Reshaping a nanobody against a bacterial sulfotransferase family protein

Our target is a bacterial sulfotransferase family protein: MIINHKYQFIYLKTRKTASTSIEIALRKFCDANDIITPIPPDDEIIARDRGAIGPQNYNEGYPPFQNHSNAAFIKEKLGVERWNSSFKFCFERNPFDKAISRYYWDKEKCKQKYEYSKAYYHSKNKEVPEYIPLPEINDYLSSIEEQFLSSWNIYTINNRIAVDFIGRHENLLNDLKTIKDKLGLPNELSLPEAKKGYRLDQRHYSKILNEQTRFRIEKICSREMEMFGYHWTTT

Our starting binder is this nanobody: DVQLQESGGGLVQAGGSLRLSCAASGSISSFINLGWWRQAPGKEREFVARIWRGGYTILADSVKGRFTISIDSAENTLALQMNRLKPEDTAVYYCFAIGDEEYWGQGTQVTVSS

Predicted complex (target, then binder):
Amino acid sequence: MIINHKYQFIYLKTRKTASTSIEIALRKFCDANDIITPIPPDDEIIARDRGAIGPQNYNEGYPPFQNHSNAAFIKEKLGVERWNSSFKFCFERNPFDKAISRYYWDKEKCKQKYEYSKAYYHSKNKEVPEYIPLPEINDYLSSIEEQFLSSWNIYTINNRIAVDFIGRHENLLNDLKTIKDKLGLPNELSLPEAKKGYRLDQRHYSKILNEQTRFRIEKICSREMEMFGYHWTTT
Amino acid sequence: DVQLQESGGGLVQAGGSLRLSCAASGSISSFINLGWWRQAPGKEREFVARIWRGGYTILADSVKGRFTISIDSAENTLALQMNRLKPEDTAVYYCFAIGDEEYWGQGTQVTVSS
Repeated sequence: MIINHKYQFIYLKTRKTASTSIEIALRKFCDANDIITPIPPDDEIIARDRGAIGPQNYNEGYPPFQNHSNAAFIKEKLGVERWNSSFKFCFERNPFDKAISRYYWDKEKCKQKYEYSKAYYHSKNKEVPEYIPLPEINDYLSSIEEQFLSSWNIYTINNRIAVDFIGRHENLLNDLKTIKDKLGLPNELSLPEAKKGYRLDQRHYSKILNEQTRFRIEKICSREMEMFGYHWTTT
Repeated sequence: DVQLQESGGGLVQAGGSLRLSCAASGSISSFINLGWWRQAPGKEREFVARIWRGGYTILADSVKGRFTISIDSAENTLALQMNRLKPEDTAVYYCFAIGDEEYWGQGTQVTVSS
């Protein structure tokens, strides 16, 4: 997440909405006065290679914010007047595509964690544990915590929208241009090269998600779906 | 080196209107954003309205629908149109701008009689 002083904006980082790519692009407009939470090490390399400022997430000698800090926490730490006077924004996404993106991200991170742990066990002359893959997508999504399926609590306070603009992953470039134009940013929000997605199954979500998983997502994300007009479709 | 000068404050009856103006000594288009803050006696300074260089505006909830913020680039001024004024709007109103630094005006008194 980013709190920018010069342009008086706050970027709240939602899950599985290209949030890290957006954050790297926004870092172009940041300086030493801004709060910038760290991103994964590989993404920090991408940001540095683009000449973007690195993470600086400290106030009074300690880091107060997390990557997915919610609006209530940010408002409390910043104070009401700084919160109210800033342009606050985030992004949302079709909850079915978001859930599939989450599964493939976790699947890849599970593999990477195992590969990293092999080096540790070899360095200690210990037998490497057996790899245990994630369950099938529908079994996994039936058990995952709601906070990984819904970002509603990130951009609401007391169930009310607390931000000024919510962009759509499905309209990403146009919504980034809208933000640039609204704030009068001097340059386009240029996204880094698209990270190769981990999603192996490119079928429409209606061919991937079963009825139980659909209904769970619809229940958890009912507020987002109603507000943004997301619906289960077959195409 | 940048100076902001407020004008248009005064005494007004409840339900009336005032227009505040803020003149800048430098080009107003050089600022990233500009706004108005106010301070009532014995209270902390509070946000009223902000306008970004791109034309986006935010108003405090207490003034939405009654106040309008605008920039006149040709006259090099920031304005605050205040309609349907209430006694609670009584305060010193400060012009504010962000560029290379933060700049504040000296303030103008607005008094709304009941």

The structures here are computed rather than measured, so take every effect on binding as a prediction.

We begin with Gly54Lys+Gly55Val in the binder's CDR2 loop. Gly54 grazes target Asp181 through Gly184, and Gly55 brushes target Lys182. The pair is expected to reduce affinity sharply, and no reliable pose emerges. Perhaps the loop needs glycine's small size or flexibility.

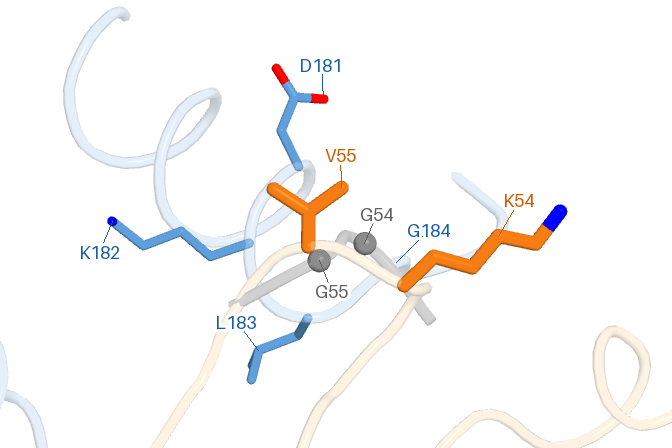
Gly54Lys+Gly55Val is overlaid on the earlier pose near target Asp181 through Gly184, with old side chains gray, new ones orange and target residues blue. Dashes in these pictures mark polar contacts in a single prediction; the text counts only contacts that most of the models share.

Back on the starting design, we try Arg53Tyr. This CDR2 arginine only skims target Leu183 and Gly184. The replacement is predicted to diminish binding greatly, leaving the binder's placement uncertain. Such light contacts don't explain the loss, though a rigid ring may fit worse than a flexible, positive chain.

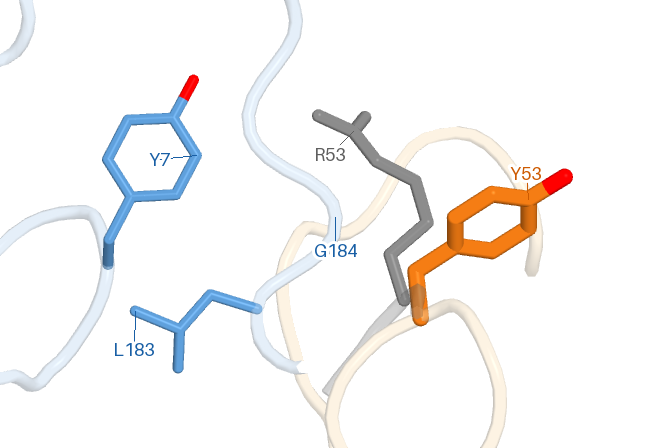
Arg53Tyr is laid onto the earlier pose beside target Tyr7, Leu183 and Gly184.

Ile98Glu takes us to CDR3, where the isoleucine rests against target Gln8. This candidate is expected to reduce affinity severely and finds no convincing pose. The likely cost is putting a charge where a nonpolar side chain was packed.

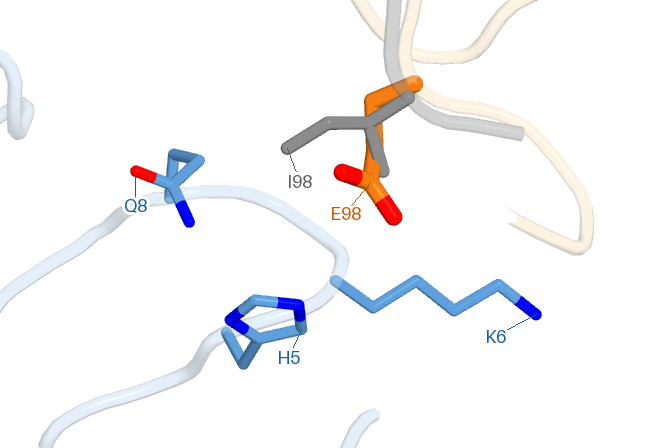
Ile98Glu appears with target His5, Lys6 and Gln8.

Now consider Arg50Gln+Trp52Leu in CDR2. Arg50 hydrogen-bonds to the target's Gln8 and Ser85 backbone. Trp52 hydrogen-bonds to the target's Tyr7 backbone and lies against its Gln8, Ser86, Phe87 and Leu183. Together, the replacements are predicted to diminish binding drastically, with no dependable pose. Glutamine has less reach and leucine lacks the indole's hydrogen-bond donor, so either could be responsible.

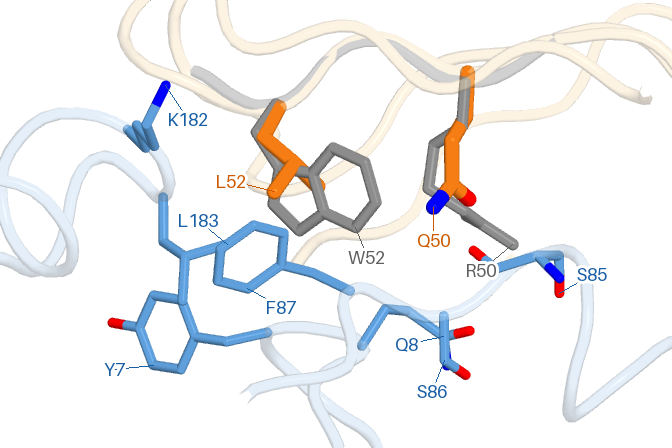
Arg50Gln+Trp52Leu is superimposed on the earlier pose near target Tyr7, Gln8, Ser85 and Phe87.

Gly54Arg+Ile58Tyr changes the glycine beside target Asp181 through Gly184 and a CDR2 isoleucine that leans on target Phe87. We expect this to reduce affinity steeply. No clear pose forms, and either larger side chain might crowd the interface.

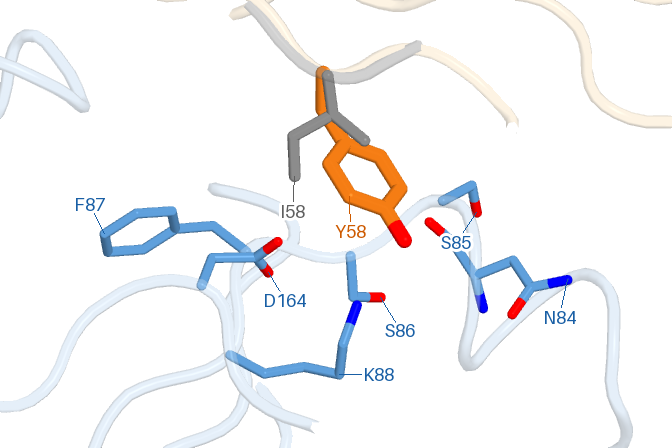
Ile58Tyr is overlaid on the earlier pose beside target Asn84 through Lys88.

Next comes Arg53Leu+Tyr56Phe. Arg53 brushes target Leu183 and Gly184, while Tyr56, also in CDR2, meets target Phe87 and Lys182 and shares a backbone hydrogen bond with that lysine. The combination is predicted to diminish binding heavily, and its pose is unresolved. Phenylalanine could keep the backbone bond, so the lost hydroxyl or the lost arginine seems a likelier cause.

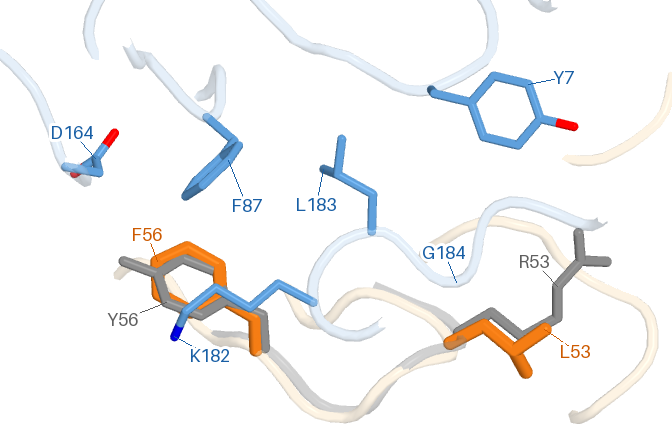
Arg53Leu+Tyr56Phe is shown with target Phe87 and Lys182 through Gly184.

What about Trp52Ile alone? The tryptophan spans target Tyr7, Gln8, Ser86, Phe87 and Leu183. Replacing it is expected to reduce affinity greatly, with no trustworthy pose. Isoleucine cannot supply the ring's hydrogen bond and probably covers too little surface.

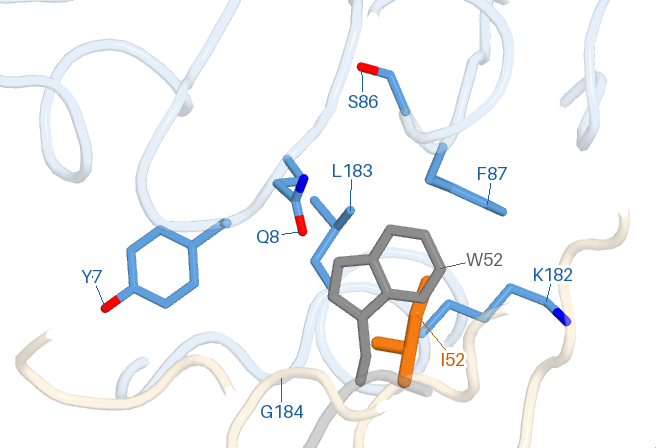
Trp52Ile appears among target Tyr7, Gln8, Ser86, Phe87 and Leu183.

In Asn33Ser+Gly54Asn, the original CDR1 asparagine lightly touches target Lys6 through Gln8, and the glycine grazes target Asp181 through Gly184. This candidate is predicted to diminish binding sharply and cannot be placed reliably. A need for glycine at binder position 54 would fit, but the serine may also matter.

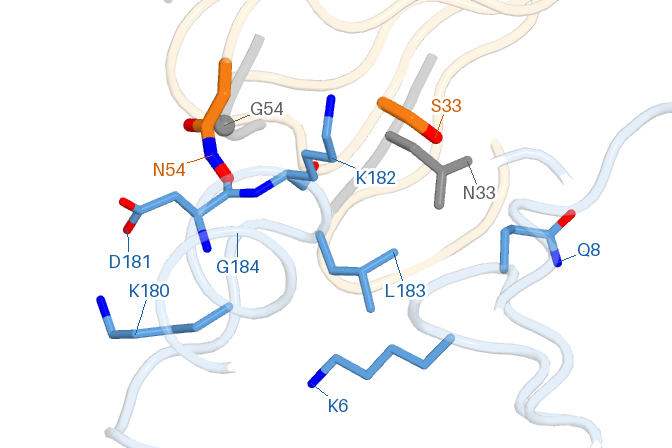
Asn33Ser+Gly54Asn is drawn with target Lys6, Gln8 and Lys180 through Gly184.

Ile58Asn changes only the isoleucine resting on target Phe87. It is expected to reduce affinity substantially, and no settled pose results. Asparagine is similar in size but polar, which suggests that this spot prefers a hydrocarbon.

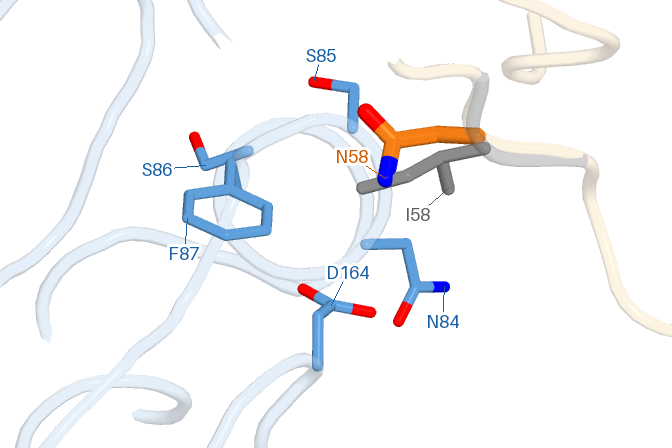
Ile58Asn is laid onto the earlier pose near target Asn84 through Phe87.

With Gly55Glu, we replace the glycine that brushes target Lys182. This is predicted to diminish binding severely, leaving no credible pose. Glutamate might strain the turn or be repelled by nearby target Asp181.

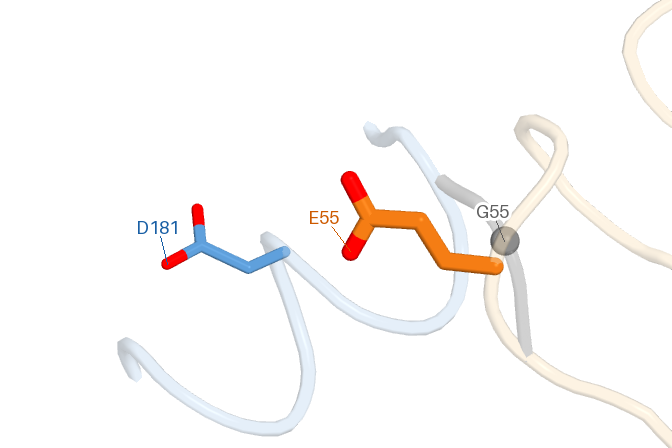
Gly55Glu is superimposed on the earlier pose beside target Asp181.

Still working from the starting design, we try Ile58Leu, again at the contact with target Phe87. This candidate is expected to enhance affinity and becomes the best design so far. Leucine settles against target Ser85 instead. It stays nonpolar but branches farther from the backbone, which may suit this surface better.

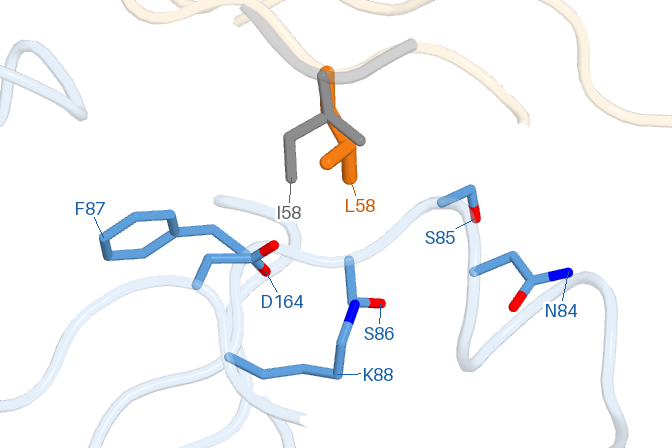
Ile58Leu appears with target Asn84 through Lys88 and Asp164.

From there, Gly54Leu+Leu58Val alters the glycine near target Asp181 through Gly184 and the new leucine on target Ser85. The pair is predicted to diminish binding greatly, with no secure pose, so we keep Leu58. Valine may be too short, or the loop may again miss its glycine.

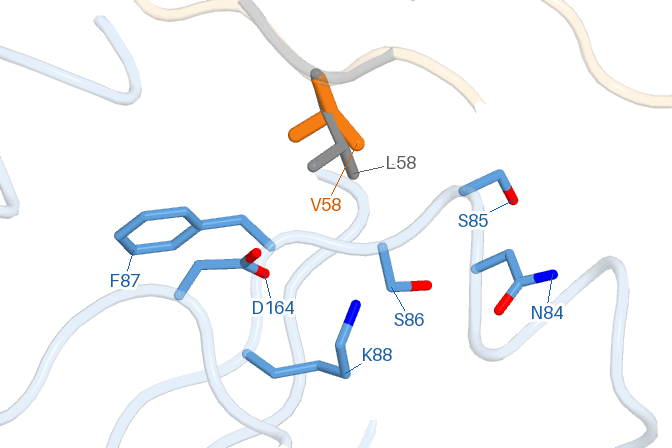
Leu58Val is overlaid on the earlier pose near target Ser85 and Phe87.

Gly99Leu changes a CDR3 residue with no lasting target contact. It is predicted to boost binding, and we carry it forward. The leucine only grazes target Lys6, too little to explain the gain, though it might also make the loop less floppy.

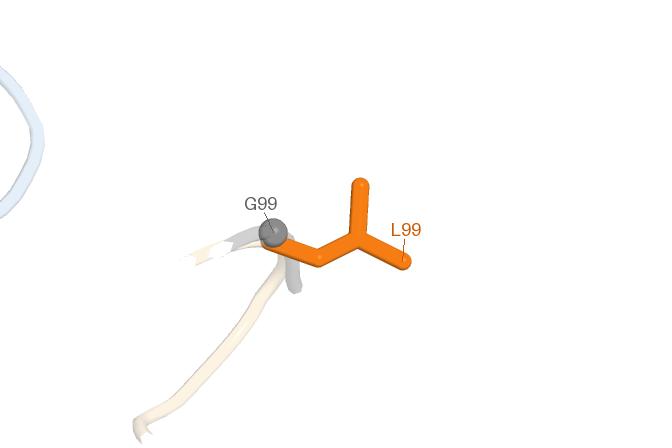
Gly99Leu is shown with no target residue near enough to draw.

Now take Tyr56Leu+Leu58Pro. The tyrosine lies against target Phe87 and Lys182, and Leu58 against target Ser85. These replacements are expected to reduce affinity drastically compared with the best design so far, and the pose becomes uncertain. Losing the ring could cost packing, while proline could distort the binder's backbone.

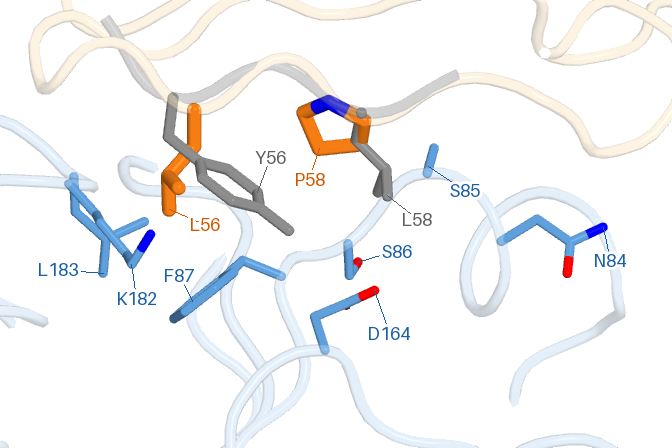
Tyr56Leu+Leu58Pro is laid onto the earlier pose beside target Ser85, Phe87 and Lys182.

Ile32Pro+Thr57Lys involves a CDR1 isoleucine nestled against target Lys6 and Tyr7 and a CDR2 threonine without a consistent partner. We expect the pair to enhance affinity, and both stay. Proline keeps the same partners, and Lys57 makes no steady contact. Elsewhere, binder Asn33 now meets target Gln8, and binder Ile98 meets target His5. Proline may be shaping CDR1 favorably, but we cannot credit either replacement alone.

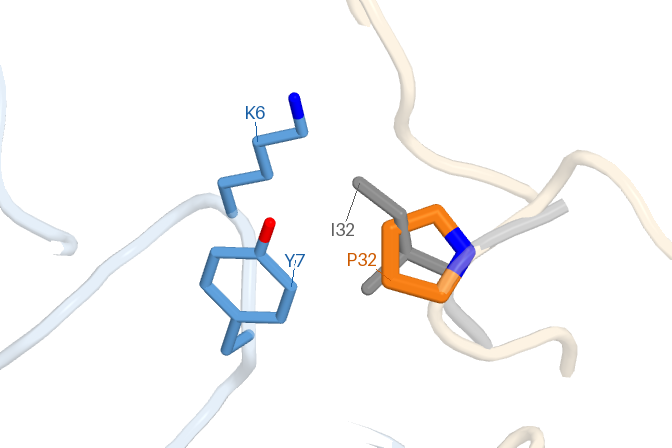
Ile32Pro appears beside target Lys6 and Tyr7.

We turn to Arg53Tyr+Leu58Phe. In the best design so far, Arg53 hydrogen-bonds to the backbone of target Gly184, and Leu58 rests on target Ser85. This candidate is predicted to diminish binding steeply and lacks a reliable pose. The tyrosine was already unfavorable alone, so phenylalanine's share is unclear.

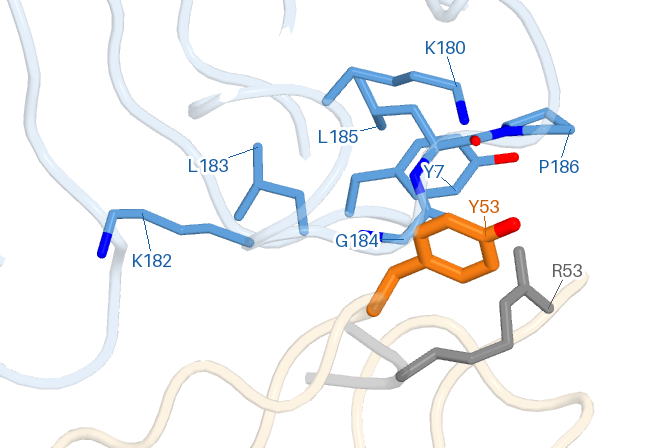
Arg53Tyr is superimposed on the earlier pose near target Tyr7 and Lys182 through Pro186.

Arg53Lys+Glu101Asp replaces that same arginine bonded to target Gly184, along with a CDR3 glutamate that has no persistent contact. Together they are predicted to boost binding, and we keep both. Lys53 only skims target Leu183 and Gly184, Asp101 finds no steady partner, and binder Tyr56 regains its backbone hydrogen bond to target Lys182, which had lapsed along the way. Lysine may let CDR2 settle while preserving its charge, although the aspartate could contribute too.

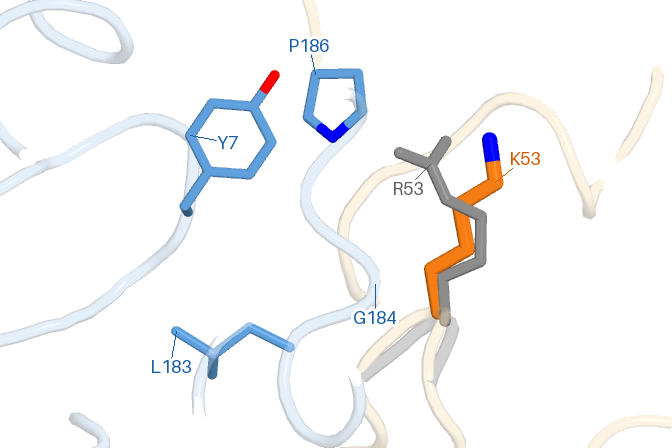
Arg53Lys is drawn with target Tyr7, Leu183, Gly184 and Pro186.

That gives us the best design overall, Ile32Pro+Arg53Lys+Thr57Lys+Ile58Leu+Gly99Leu+Glu101Asp. Its interface is modeled with confidence, and the combined replacements are expected to enhance affinity greatly over the start.

Here is its sequence: DVQLQESGGGLVQAGGSLRLSCAASGSISSFPNLGWWRQAPGKEREFVARIWKGGYKLLADSVKGRFTISIDSAENTLALQMNRLKPEDTAVYYCFAILDDEYWGQGTQVTVSS

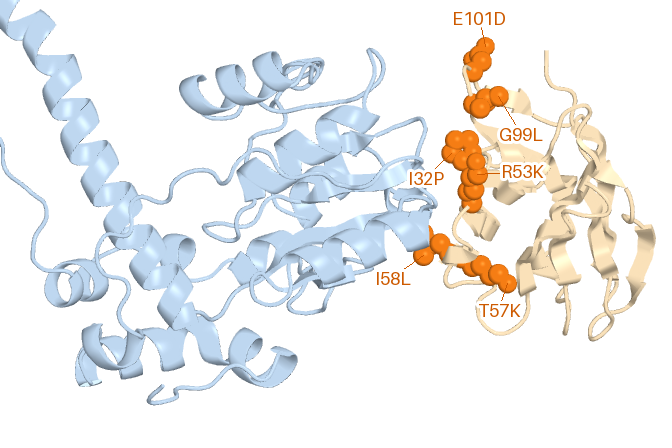
The whole final complex shows the target in pale blue, the binder in pale orange and the changed side chains as orange spheres.

So what does this target want? The predictions favor a binder whose CDR2 keeps Arg50 for hydrogen bonds to target Gln8 and Ser85, the broad Trp52 ring between target Tyr7 and Phe87, and an aromatic Tyr56 along target Lys182. They favor nonpolar side chains at binder positions 58 and 98, leucine and isoleucine respectively, with leucine at 99 and a flexible, positive residue at 53. Binder Pro32, Asn33 and Glu102 engage target His5 through Gln8, while framework Trp37 and Phe47, never varied here, cover the target helix around Glu81 and Ser85.

On the binder, the predictions argue against shrinking Trp52, putting tyrosine at 53, making 58 polar or making 55 or 98 acidic. They also favor leaving Gly54 alone, though it is only ever replaced alongside another residue. Even a light contact is no guarantee that a position is free to change.